# Swapping residues in a nanobody against a cellulose binding domain-containing protein

The target is a cellulose binding domain-containing protein from Pseudomonadota.

Target sequence: SRGAGHNISIRVITDSEWNAGSCKHVQVTNTGSSPSTWSVTLQIKGQIQSLWSANWSQNGDTLTASGLDWNKTLAPNGVTEFGFCTAY

Starting nanobody, numbered sequentially along the chain: QWQLVESGGGLVQAGGSLRLSCTASGFTVSTNDMGWYRQTAGNEREWVAFILRSGIITYADSVKGRFTISRDNAKNTVYLQMNSLKPEDTAVYYCAAEDQSSGNTGRVYFYWGQGTPVTVSS

This is the structural model for those sequences.
């Protein structure tokens, strides 16, 4: 999925996975030439049990996440992360 | 039970330096996103610097180039090295550790220390 800014990209990394759930983190990168704030929407499996380093909501399979005061503004090529664990 | 204890604040002349420490108990600093906030009278706390569990570091623009956050996993401690201090850096400095949230919608909450006051005189 894409962030709210034109030049926000994400990479989802599975840290662990088992029959009943998974834990993942998401690298958020500003690929543009000016500072940008980020918001992302992605499809996930399962119910979030914990999430860190973002404001978030889940509606069905859709997770929406956005930055906190300390990580919402990314300089050009800046990177931040958030992560979460789900139960299936 | 999670606890954070700050130390290192005090009175310093403009242009001087201080090193703040935040020692954690009940959890490991290397597996939690942590940082520093500061607060002046009549204002909300403002973030200063954060170090993520991955090692990614971010600074508020007002301190970038002057402050350095670091951690020592063996001592379970996060540091804020404050150089080239200015009177506007005068505040109570709070260590923060991110709590996790759950359910379909969540707000991120922080565990906070008691604060360590820093006064920078002109």
């Amino acid at each position: 999925s894409r962030g709210a800014g034109h030049n926000i990209s994400i990479r989802v990394i599975t840290d662990s996975e088992w029959n009943a759930g998974s834990c993942k983190h998401v690298q958020v990168t500003n690929t543009g030439s000016s500072p940008s704030t980020w918001s992302v929407t992605l499809q996930i499996k399962g119910q979030i049990q914990s999430l860190w380093s973002a404001n978030w909501s889940q509606n069905g399979d859709t997770l929406t996440a956005s930055g906190l005061d300390w990580n919402k503004t990314l300089a050009p090529n800046g990177v931040t992360e958030f992560g979460f664990c789900t139960a299936y | 039970q999670w606890q954070l204890v700050e130390s290192g604040g005090g009175l310093v002349q403009a242009g001087g330096s201080l090193r703040l420490s935040c020692t954690a108990s009940g959890f490991t600093v290397s597996t939690n996103d942590m940082g520093w906030y500061r607060q002046t009278a009549g204002n909300e706390r403002e973030w200063v610097a954060f170090i993520l569990r991955s090692g990614i570091i971010t600074y508020a623009d007002s301190v970038k180039g002057r402050f350095t956050i670091s951690r020592d996993n063996a001592k379970n401690t996060v540091y804020l090295q404050m150089n080239s201090l200015k009177p506007e850096d005068t505040a109570v400095y709070y260590c923060a550790a991110e709590d996790q949230s759950s359910g379909n919608t969540g707000r991120v909450y922080f565990y906070w220390g008691q604060g360590t006051p820093v006064t920078v005189s002109s």

Every structure and change in binding described here is a computed prediction, not a measurement.

## Step 1: L52K

In the binder's CDR2, L52 rests against target W70 and E81. Is L52K predicted to make this nanobody a better binder?

Result: No, a far worse one. The variant has no reliable pose, perhaps because a charged side chain suits this spot beside W70 less well than a compact hydrophobic one. The starting design remains the template, the best design so far.

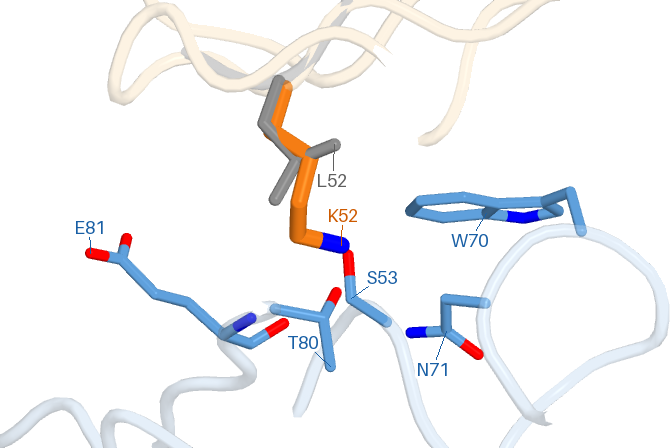
L52K overlaid on the template's pose, with the old side chain gray, the new one orange, and target residues including W70 and E81 blue. Only one of the repeated predictions is pictured each time, with dashes for its possible hydrogen bonds; some don't hold up in repeat predictions, and the text doesn't count them.

## Step 2: V108T

The binder's V108, in CDR3, lies against target L68. Is the predicted effect of V108T on affinity positive, negative, or null?

Result: Positive, and this variant becomes the template. T108 hydrogen-bonds to the backbone of target A54, although binder N104 and T105 lose their contacts with target Q58 and S57. Threonine probably helps by offering a hydroxyl to the backbone while keeping valine's shape.

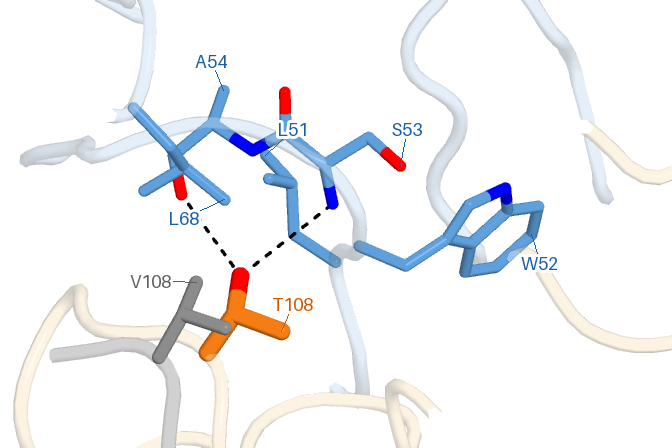
V108T with target S53, A54 and L68.

## Step 3: G106I

Binder G106, in CDR3, shares a backbone hydrogen bond with target W56. Is modelled binding diminished in the G106I variant?

Result: Yes, diminished. I106 makes no lasting contact. Contacts also shift around target W70, and the hydrogen bonds from binder Y37 and S54 to target D69 and E81 disappear. The loop may need glycine's flexibility.

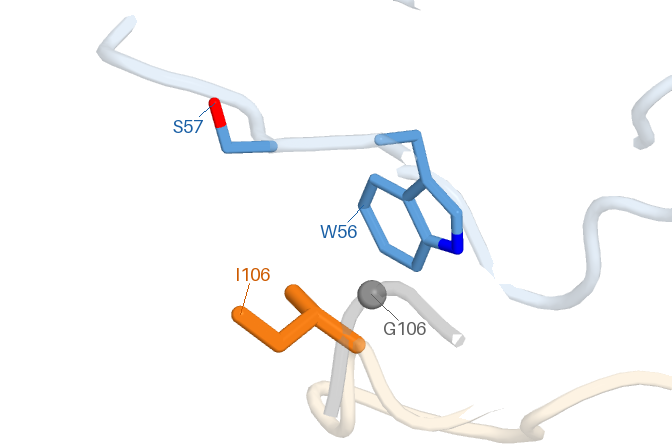
G106I with target W56 and S57.

## Step 4: R107Y

Binder R107, in CDR3, only grazes target N55 and W56. Which word fits the R107Y variant's predicted binding: stronger or weaker?

Result: Much weaker, with no dependable placement on the target. Arginine's faint contacts do not explain so large a loss.

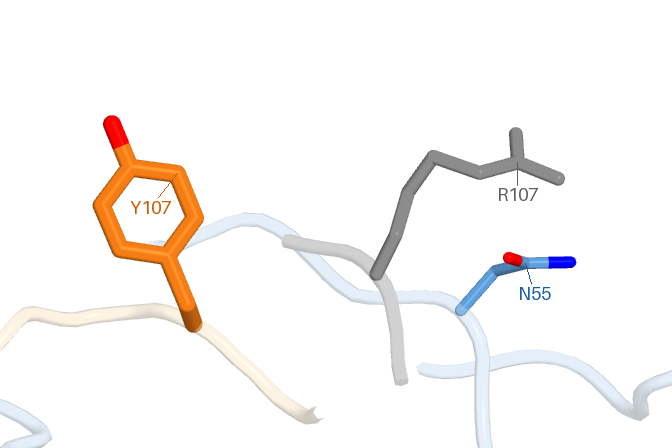
R107Y overlaid on the template's pose, with target N55.

## Step 5: T58W

The binder's T58, in CDR2, sits against target W70. Is T58W expected to make a better binder?

Result: No, a far worse one. No convincing complex emerges, possibly because another indole ring cannot fit beside W70.

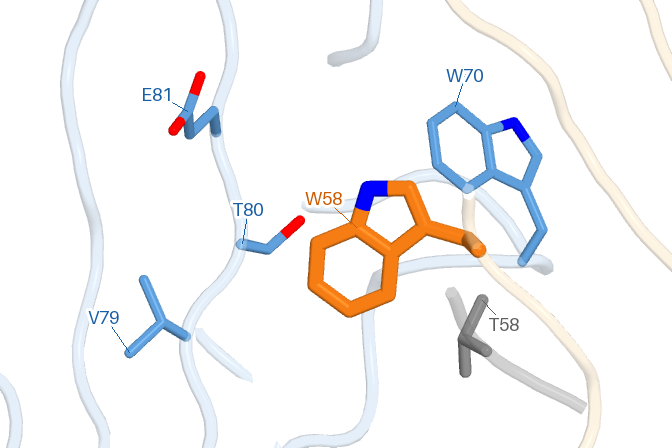
T58W with target W70, V79, T80 and E81.

## Step 6: L52Y

Binder L52 still meets target W70 and E81 from CDR2. Is the computed effect of L52Y on affinity positive, negative, or null?

Result: Strongly negative, and the pose is uncertain. Taken with L52K, this suggests a site suited to a modest, nonpolar side chain.

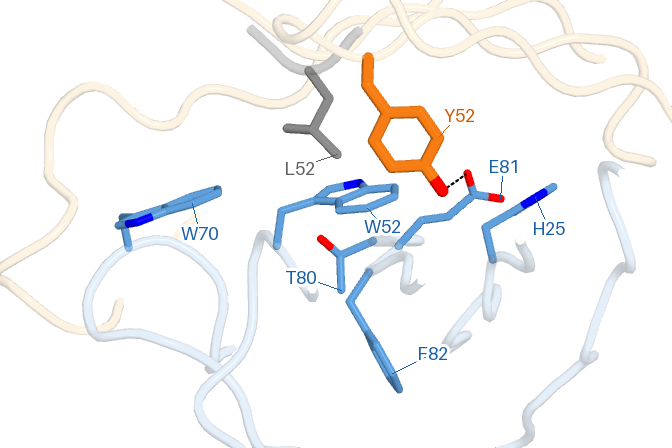
L52Y with target W52, W70 and E81.

## Step 7: S54N and S101G

Binder S54 (CDR2) hydrogen-bonds to target E81, while binder S101 (CDR3) bonds to the backbone of target L51 through both backbone and hydroxyl. Do S54N and S101G together diminish predicted binding?

Result: Yes, greatly, leaving no trustworthy pose. Disrupted hydrogen bonding is a plausible cause, but either swap could be responsible.

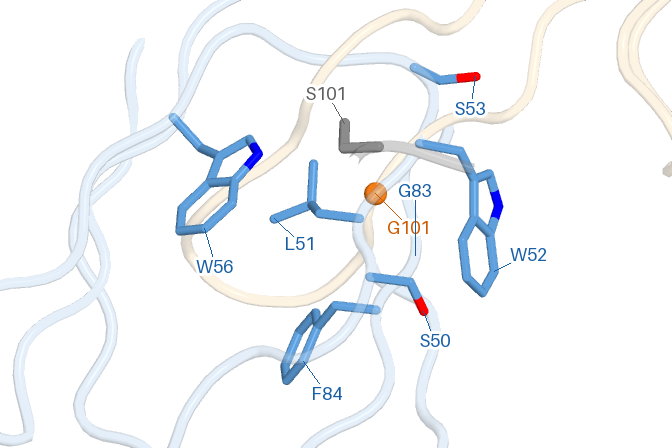
S101G overlaid on the template's pose, with target L51, W52 and W56.

## Step 8: R53F and R107T

Binder R53 (CDR2) leans on target W52, and binder R107 (CDR3) brushes target N55 and W56. With R53F and R107T, is modelled binding stronger or weaker?

Result: Much weaker, and the nanobody cannot be placed with confidence. Losing arginine's contact with the W52 ring may matter, though the swaps are not tested separately.

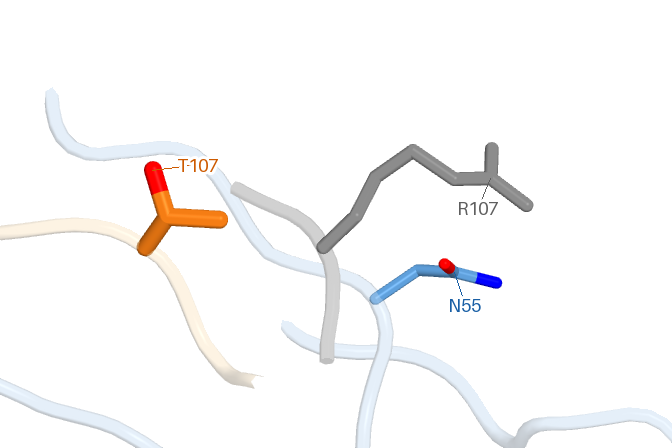
R107T overlaid on the template's pose, with target N55.

## Step 9: S102V

The binder's S102, in CDR3, just reaches target Q49. Does S102V make a better binder in the prediction?

Result: No, it is about the same, and the swap is not kept. V102 skims Q49 just as lightly, so this side chain probably contributes little.

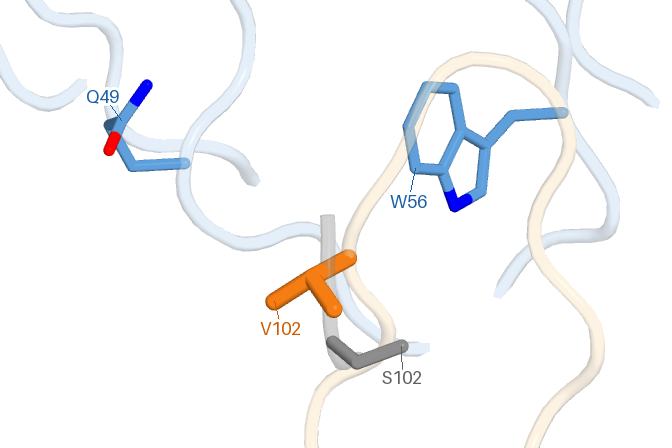
S102V with target Q49 and W56.

## Step 10: L52W and G103I

Binder L52 (CDR2) contacts target W70 and E81, while binder G103 (CDR3) grazes target W56. Is the predicted effect of L52W with G103I positive, negative, or null?

Result: Strongly negative, with no reliable pose. Crowding at position 52 would agree with L52Y, but replacing glycine could also strain CDR3.

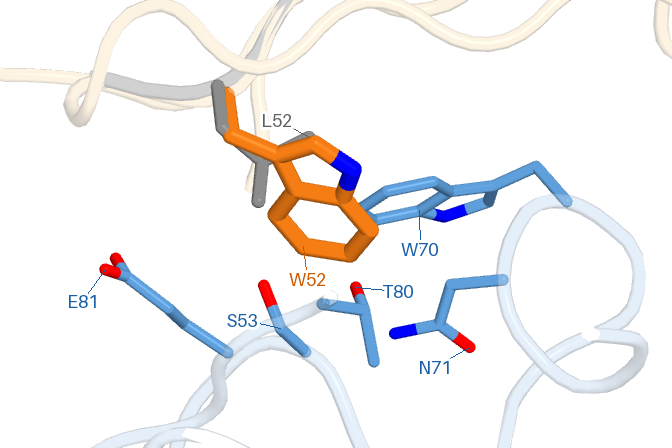
L52W overlaid on the template's pose, with target S53, W70 and E81.

## Step 11: F50Y

The binder's F50, in CDR2, presses against target W70. Is computed binding diminished in the F50Y variant?

Result: Yes, sharply, and no clear binding arrangement is found. Tyrosine adds only a hydroxyl, which suggests that this spot is too tight or too nonpolar to accept one.

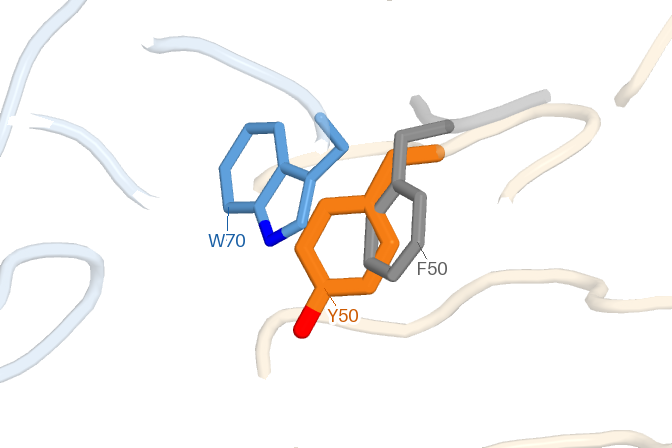
F50Y with target W70.

## Step 12: D33H and G103T

Binder D33 (CDR1) hydrogen-bonds to target S53 and touches W70, while binder G103 (CDR3) lightly meets target W56. Do D33H and G103T leave predicted binding stronger or weaker?

Result: Much weaker, without a credible pose. Histidine may fit poorly where aspartate bonds to S53, though the lost glycine could matter too.

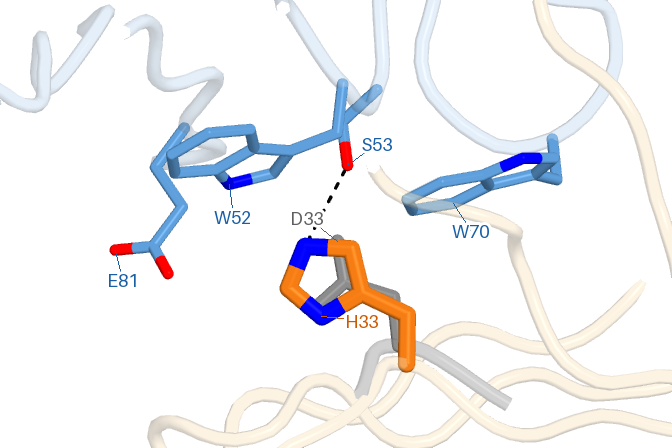
D33H with target W52, S53 and W70.

## Step 13: D33M and I57T

Binder D33 engages target S53 and W70, whereas binder I57 (CDR2) has no consistent target contact. Are D33M and I57T expected to make a better binder?

Result: No, a worse one. M33 lies against target W52 and W70 without bonding to S53, and T57 remains uninvolved. Target E81 gains a bond to the backbone of binder S54 but loses touch with binder I56. The missing S53 bond is a likely cause, although I57T cannot be excluded.

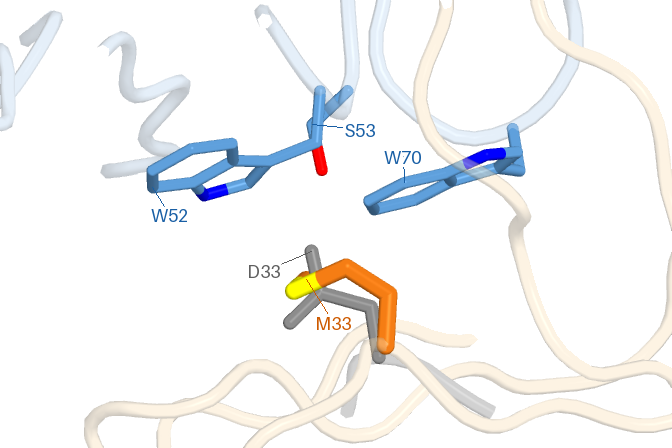
D33M with target W52, S53 and W70.

## Step 14: F50S and F110M

Binder F50 (CDR2) rests on target W70, which binder F110 (CDR3) only brushes. Is the modelled effect of F50S with F110M on affinity positive, negative, or null?

Result: Strongly negative, and the pose is unresolved. The pair presumably strips aromatic cover from W70, with each swap's share unknown.

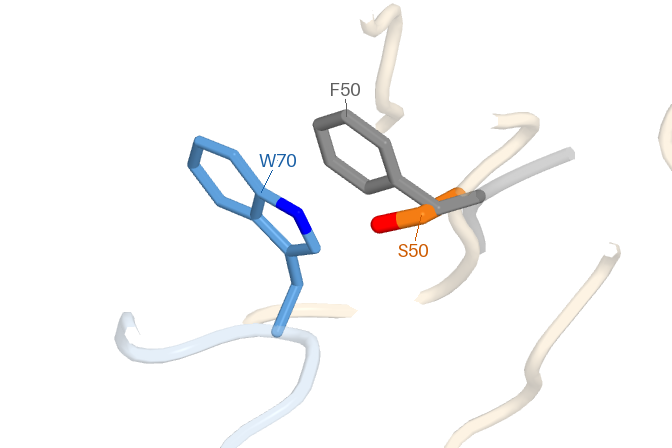
F50S with target W70.

## Step 15: E98R and R107K

In the binder's CDR3, E98 touches target W52 and hydrogen-bonds to S53, while R107 skims target N55 and W56. Is predicted binding diminished with E98R and R107K?

Result: No; it is greatly enhanced, and both swaps join the template. R98 hydrogen-bonds to target N55 and the A54 backbone and lies against L68 and W70, while K107 has no lasting contact. Binder D33 and Y37 gain contacts with target W70, though binder S54 and T108 lose their hydrogen bonds. Arginine's reach and hydrogen-bond donors offer a likely explanation, but neither swap is tested alone.

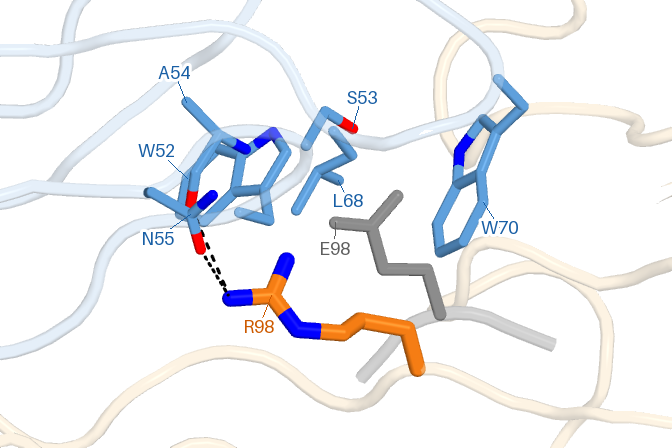
E98R with target A54, N55, L68 and W70.

## Step 16: R53H

The binder's R53, in CDR2, lies against target W52. Is the R53H variant's predicted binding stronger or weaker?

Result: Much weaker, with no dependable pose, so the template stands. Histidine, like phenylalanine earlier, may lack the reach and positive charge that suit the tryptophan ring.

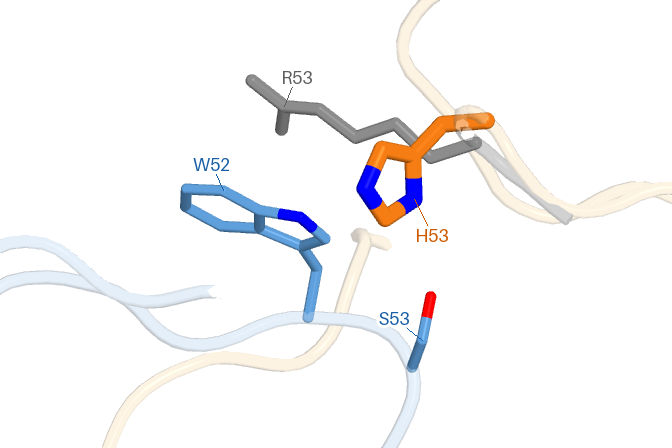
R53H overlaid on the template's pose, with target W52 and S53.

## What does this target want from a binder?

The best design carries E98R, R107K and V108T, and is predicted to bind far better than the start: QWQLVESGGGLVQAGGSLRLSCTASGFTVSTNDMGWYRQTAGNEREWVAFILRSGIITYADSVKGRFTISRDNAKNTVYLQMNSLKPEDTAVYYCAARDQSSGNTGKTYFYWGQGTPVTVSS

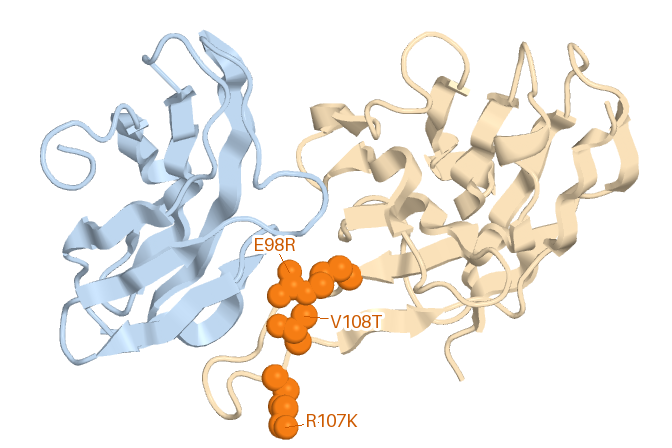
The final complex, with the target pale blue, the binder pale orange, and the side chains changed by E98R, R107K and V108T as orange spheres.

The predictions favor a close-fitting collar around target W70, including phenylalanine at binder position 50, leucine at 52 and a small residue such as threonine at 58. The binder's framework aromatics Y37 and W47, never swapped, join this collar and hydrogen-bond to target D69.

Along target L51 to W56, they favor well-placed polar groups on the binder: aspartate at 33 for target S53, serine at 101 for target L51 and W56, and arginine at 53 against target W52. Arginine at 98, introduced with lysine at 107, links this stretch to target L68 and W70. Threonine is preferred to valine at 108 when introduced, although its hydrogen bond is absent from the final model.

The predictions argue against lysine or large rings at binder position 52, tyrosine at 50 or 107, histidine at 53, tryptophan at 58, and isoleucine in place of G106.